Target, a bacterial EthD family reductase: MIKVSVFYPNEEGKTFDMAYYLDKHVPLVSKTLGAALKDSSYEKGLAATEPDTPAPYVAIASLYFESMEEFGKAFEQAAPTLMADLPNFTDIEPVGQISEVMG

Starting nanobody (both chains numbered sequentially): QVQLVESGGGLVQAGGSLRLSCAASGFTLSSAWVWWYRQAPGKEREWVAAIIVSSDSTWYADSVKGRFTISRDNAKNTVYLQMNSLKPEDTAVYYCNVNNFPSWANYESYWGQGTQVTVSA

All structures and binding changes here came from a computational model that rated predicted interfaces, not from measurements.

## Mutant 1: p.Trp35Met

With p.Trp35Met in CDR1, predicted affinity was about the same, and the starting design remained the running best. The tryptophan had rested against target Gly72, whereas methionine found no steady partner. That contact apparently contributed little.

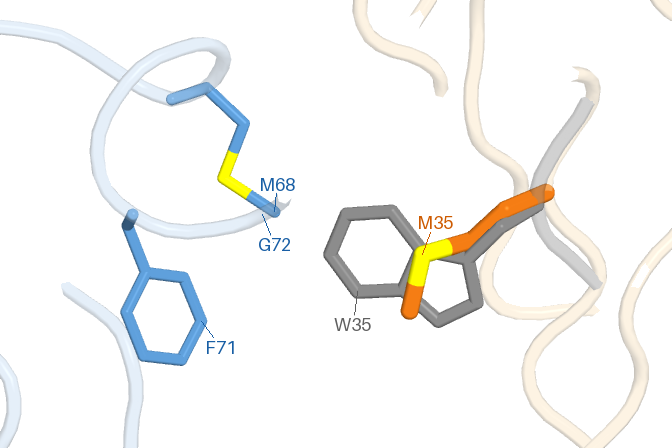
p.Trp35Met near target Met68, Phe71 and Gly72, with the old side chain gray, the new one orange and target residues blue. Dashes in these pictures mark polar contacts in a single prediction; the text counts only contacts that most of the models share.

## Mutant 2: p.Asn99Phe

The modelled interface improved with p.Asn99Phe in CDR3, making this the running best. Asparagine had made no stable contact, but phenylalanine packed against Phe75 and Glu76 on a target helix. Neighbouring contacts shifted too: binder Trp33 reached Phe75, while binder Tyr107 left it and picked up Pro80. Covering an aromatic target residue with a nonpolar side chain probably explained the gain.

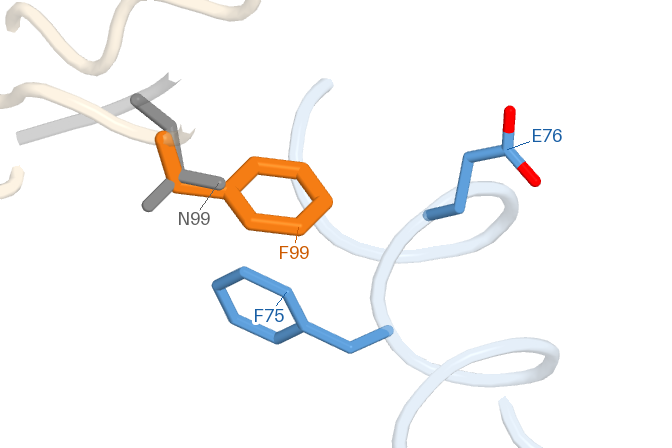
p.Asn99Phe with target Phe75 and Glu76.

## Mutant 3: p.Phe99Ile

Substituting p.Phe99Ile left the ranking essentially unchanged, so Phe99 stayed. Isoleucine held on to target Phe75 but lost Glu76, and binder Tyr107 regained Phe75. This suggested that hydrophobic bulk mattered more here than an aromatic ring.

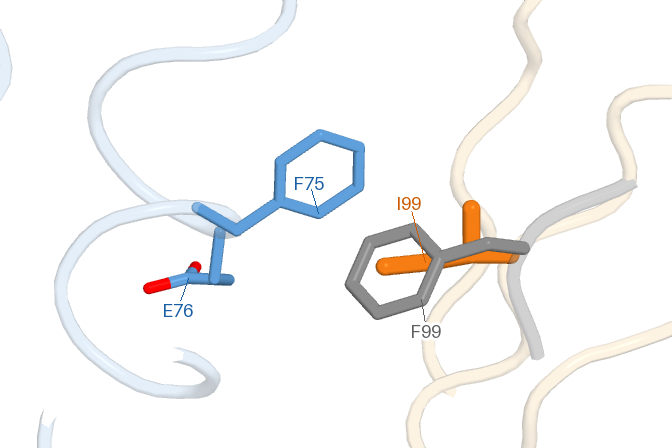
p.Phe99Ile with target Phe75 and Glu76.

## Mutant 4: p.Ala50Tyr/p.Ile52Lys

The CDR2 pair p.Ala50Tyr/p.Ile52Lys was far less likely to bind, by the model, and was dropped. In the running best, Ala50 had no steady contact and Ile52 only grazed target Ile98. The mutant could not be placed reliably. Crowding by tyrosine or a charge beside a nonpolar surface could have been responsible, but this pair could not separate them.

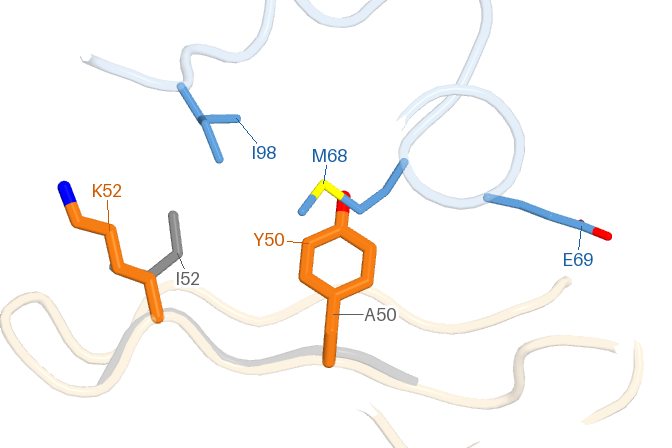
p.Ala50Tyr/p.Ile52Lys overlaid on the earlier design's pose, with target Met68, Glu69 and Ile98.

## Mutant 5: p.Tyr107Gln

p.Tyr107Gln, in CDR3, ranked lower than the running best and was not kept. Tyrosine had lain against target Ala79, Pro80 and Met83, all nonpolar. With glutamine, the model settled on no clear binding arrangement. A flexible polar amide was presumably a poor replacement for a ring on that patch.

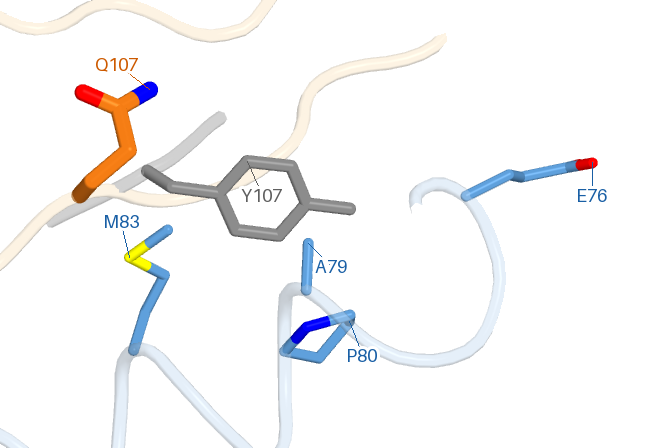
p.Tyr107Gln with target Glu76, Ala79, Pro80 and Met83.

## Mutant 6: p.Tyr107Asp

Predicted affinity was lower with p.Tyr107Asp, so Tyr107 remained. No dependable pose emerged to show aspartate's contacts. Being short and charged, it was unlikely to cover target Ala79, Pro80 and Met83 as tyrosine had, and nearby target Glu76 may have repelled it.

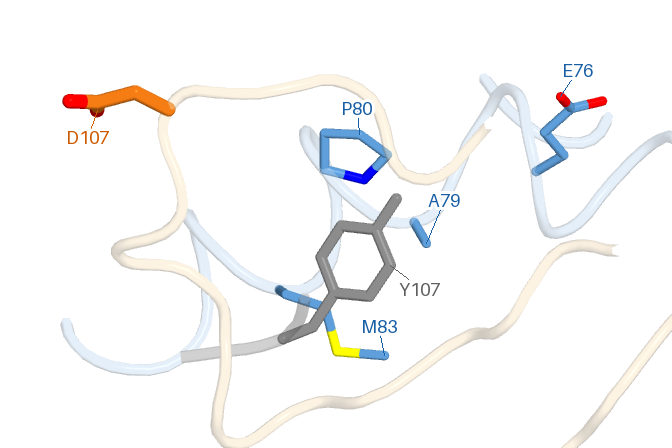
p.Tyr107Asp overlaid on the earlier design's pose, with target Glu76, Ala79, Pro80 and Met83.

## Mutant 7: p.Ile52Arg

On its own, p.Ile52Arg ranked far lower and was discarded. Isoleucine's light touch on target Ile98 hardly accounted for so large a drop, and the mutant's placement was uncertain. Together with mutant 4, the result suggested that a long, positively charged side chain fitted badly here, even though the target is acidic overall.

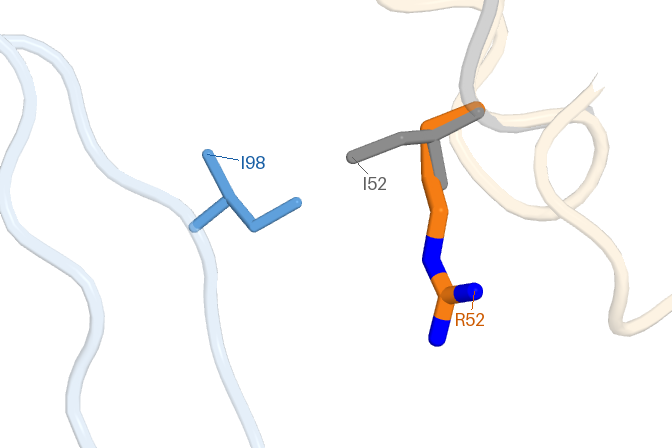
p.Ile52Arg overlaid on the earlier design's pose, with target Ile98.

## Mutant 8: p.Ala105Leu

The CDR3 substitution p.Ala105Leu made no appreciable difference to predicted affinity and was not carried forward. Alanine had just brushed target Met83 and Leu86, while leucine packed against Leu86 and Asp91. The extra contact brought no evident benefit, perhaps because it lay at the rim and partly involved a charged residue.

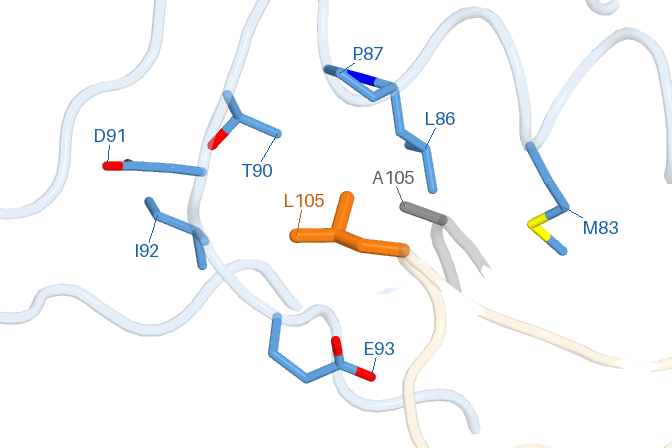
p.Ala105Leu with target Met83, Leu86, Asp91 and their neighbours.

## Mutant 9: p.Phe99Leu/p.Tyr107Asp

Combining p.Phe99Leu/p.Tyr107Asp made the modelled interface deteriorate, and the running best stood. The original rings had covered target Phe75 and Glu76 (from Phe99) and Ala79, Pro80 and Met83 (from Tyr107). The mutant had no trustworthy pose. Since aspartate alone had already lowered the ranking, little could be concluded about leucine.

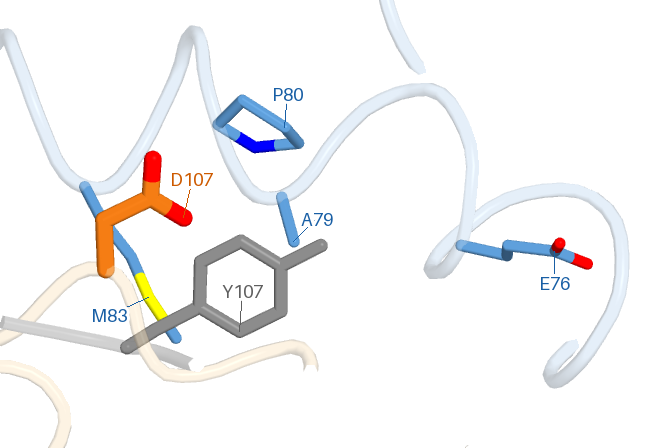
The p.Tyr107Asp substitution of this pair, with target Glu76, Ala79, Pro80 and Met83.

## Mutant 10: p.Tyr107His

By the model, p.Tyr107His was less likely to bind, and it was set aside. Tyrosine's packing on target Ala79, Pro80 and Met83 gave way to an ill-defined complex. Histidine is aromatic but smaller and more polar, so a ring alone did not seem sufficient.

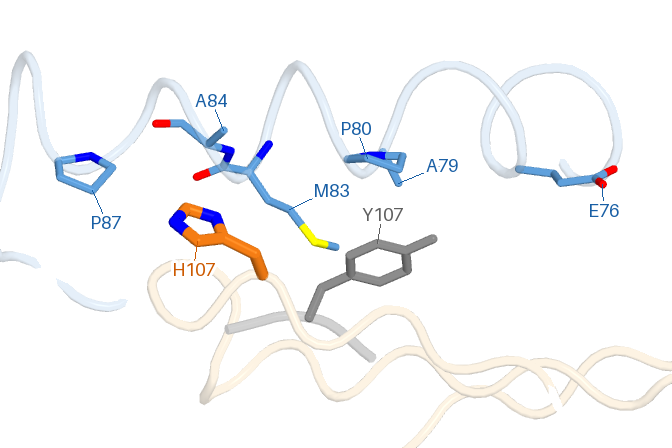
p.Tyr107His with target Glu76, Ala79, Pro80, Met83, Ala84 and Pro87.

## Mutant 11: p.Phe101Met

p.Phe101Met, in CDR3, ranked about level with the running best, which kept Phe101. Phenylalanine had contacted target Phe75; methionine contacted Met83 instead, and binder Trp104 lost target Gly96. One hydrophobic contact appeared to compensate for another.

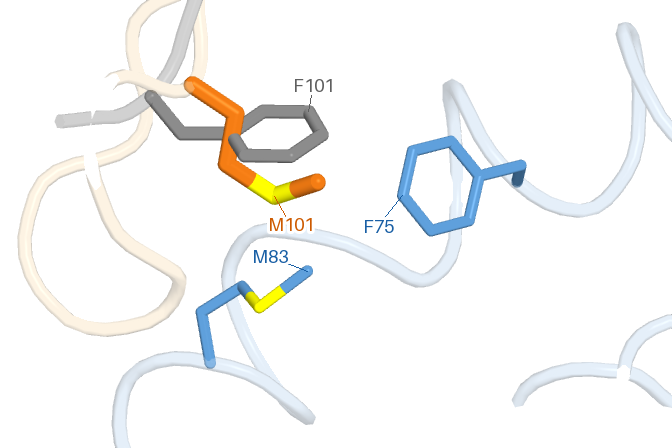
p.Phe101Met with target Phe75 and Met83.

## Mutant 12: p.Tyr107Arg

With p.Tyr107Arg, predicted affinity fell, and tyrosine was retained. The model could not position this mutant with confidence. Arginine might in principle have paired with target Glu76, but like the other polar replacements it seemed unable to make up for tyrosine's packing on Ala79, Pro80 and Met83.

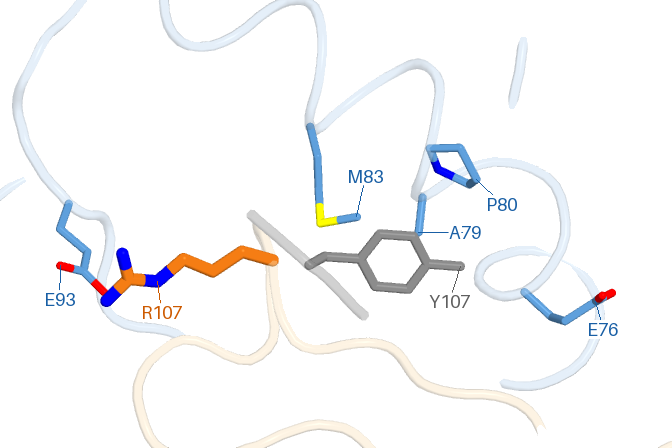
p.Tyr107Arg with target Glu76, Ala79, Pro80, Met83 and Glu93.

## Mutant 13: p.Trp35Tyr

p.Trp35Tyr ranked higher and became the running best, alongside Phe99. In this background, tryptophan had packed against target Met68, Phe71 and Gly72. Tyrosine gave up Phe71 but kept the others and hydrogen-bonded to their backbone. Glycine leaves a helix backbone accessible, which probably suited a ring tipped with a hydroxyl.

Elsewhere, binder Ile52 reached target Met68, binder Trp104 added target Val4 and Phe75, and binder Tyr107 lost Pro80.

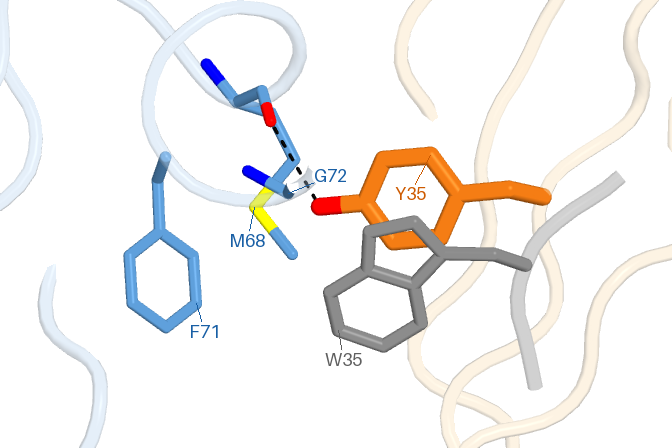
p.Trp35Tyr with target Met68, Phe71 and Gly72.

## Mutant 14: p.Trp33Ile

The modelled interface improved greatly with p.Trp33Ile in CDR1, and the substitution joined the running best. Tryptophan had touched target Phe71, Phe75 and Ile98. Isoleucine packed against Met68, while binder Phe99 gained Phe71. The contacts alone did not explain the size of the gain, but a smaller hydrophobic side chain may have relieved crowding and let Phe99 sit deeper.

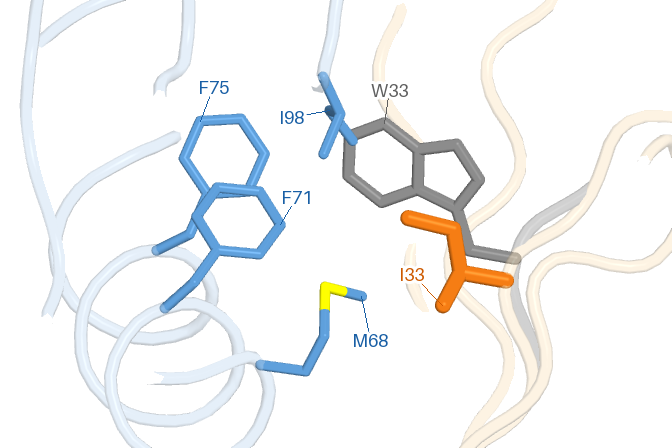
p.Trp33Ile with target Met68, Phe71, Phe75 and Ile98.

## Mutant 15: p.Ser103Ala/p.Tyr107Phe

Predicted affinity was higher for the CDR3 pair p.Ser103Ala/p.Tyr107Phe, and both substitutions entered the running best. Alanine gave up serine's hydrogen bond to target Glu93 and made no steady contact. Phenylalanine kept target Phe75 and Ala79, which tyrosine had been touching by then, and added Glu76, as did binder Ser109.

Neither substitution was tried alone, so neither could take the credit. Still, the result fitted a preference for a large, nonpolar ring at 107.

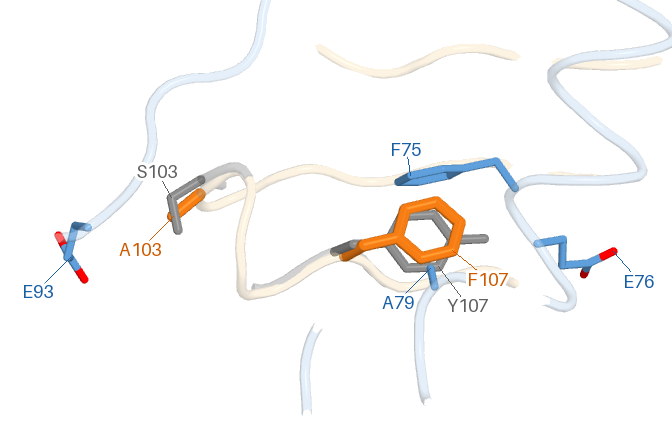
p.Ser103Ala/p.Tyr107Phe with target Phe75, Glu76, Ala79 and Glu93.

## Mutant 16: p.Ala50Ile/p.Trp59Met

In CDR2, p.Ala50Ile/p.Trp59Met caused a large deterioration of the modelled interface and was rejected. Isoleucine packed against target Met68, which alanine had only skimmed, and methionine kept tryptophan's contact with that same residue. However, binder Tyr35 lost its hydrogen bond to the Gly72 backbone, and binder Phe99 lost target Phe71. Repacking around Met68 may have displaced these neighbours, although either substitution could have been the cause.

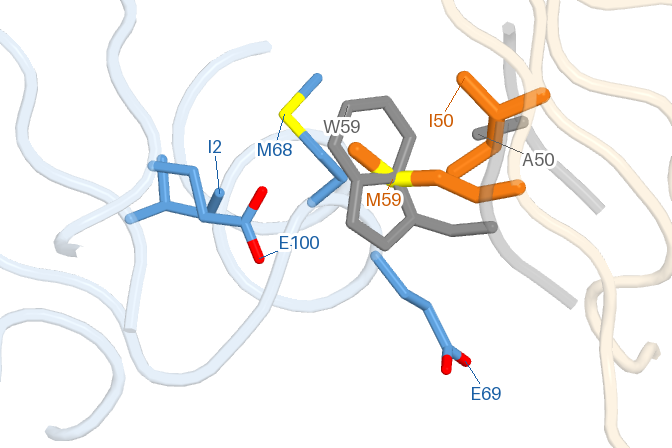
p.Ala50Ile/p.Trp59Met with target Ile2, Met68, Glu69 and Glu100.

## Mutant 17: p.Tyr35Ser

The model rated p.Tyr35Ser far less likely to bind, so Tyr35 stayed. Serine lost both the packing and the backbone hydrogen bonds to target Met68 and Gly72. It offered a hydroxyl, but presumably lacked the reach to deliver it. Methionine had lost contact here without penalty, but it had replaced tryptophan, which lacked those hydrogen bonds, in an earlier background.

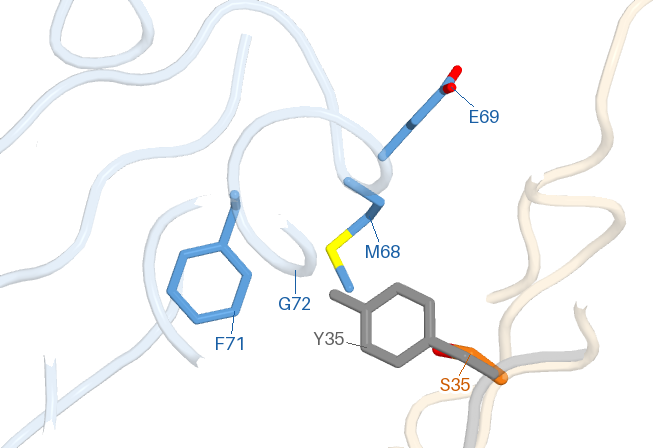
p.Tyr35Ser with target Met68, Glu69, Phe71 and Gly72.

## The overall best design

Mutant 15, carrying p.Trp33Ile/p.Trp35Tyr/p.Asn99Phe/p.Ser103Ala/p.Tyr107Phe, ranked far higher than the starting nanobody and had a confidently predicted interface.

Final sequence: QVQLVESGGGLVQAGGSLRLSCAASGFTLSSAIVYWYRQAPGKEREWVAAIIVSSDSTWYADSVKGRFTISRDNAKNTVYLQMNSLKPEDTAVYYCNVFNFPAWANFESYWGQGTQVTVSA

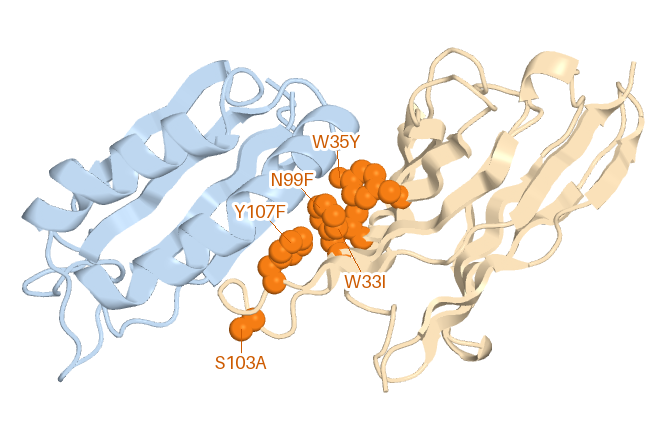
The final complex, with the target pale blue, the binder pale orange and side chains that differ from the start as orange spheres.

## What this target wants

The predictions favored mostly hydrophobic coverage of the target's helical face from Met68 to Met83, with well-placed hydrogen bonds. On the binder, that meant tyrosine at 35 to reach the Met68 and Gly72 backbone, and isoleucine rather than tryptophan at 33, against Met68 and Ile98. Around target Phe75, they favored a bulky hydrophobe at 99 (phenylalanine or isoleucine) and a large ring at 107 (phenylalanine or tyrosine). Binder position 101 tolerated methionine, and 105 tolerated leucine.

Binder Trp104 covered target Val4, Val6, Phe75, Met83, Pro94 and Gly96, Trp47 lay against target Glu69, and Ser109 and Trp111 hydrogen-bonded to target Glu76. None of these binder residues was varied, so their importance was inferred only from contacts.

The predictions argued against charged or strongly polar residues at binder position 107, a long positive side chain at 52, and shrinking Tyr35 to serine. They also favored leaving Ala50 and Trp59 alone, although those were changed only in pairs.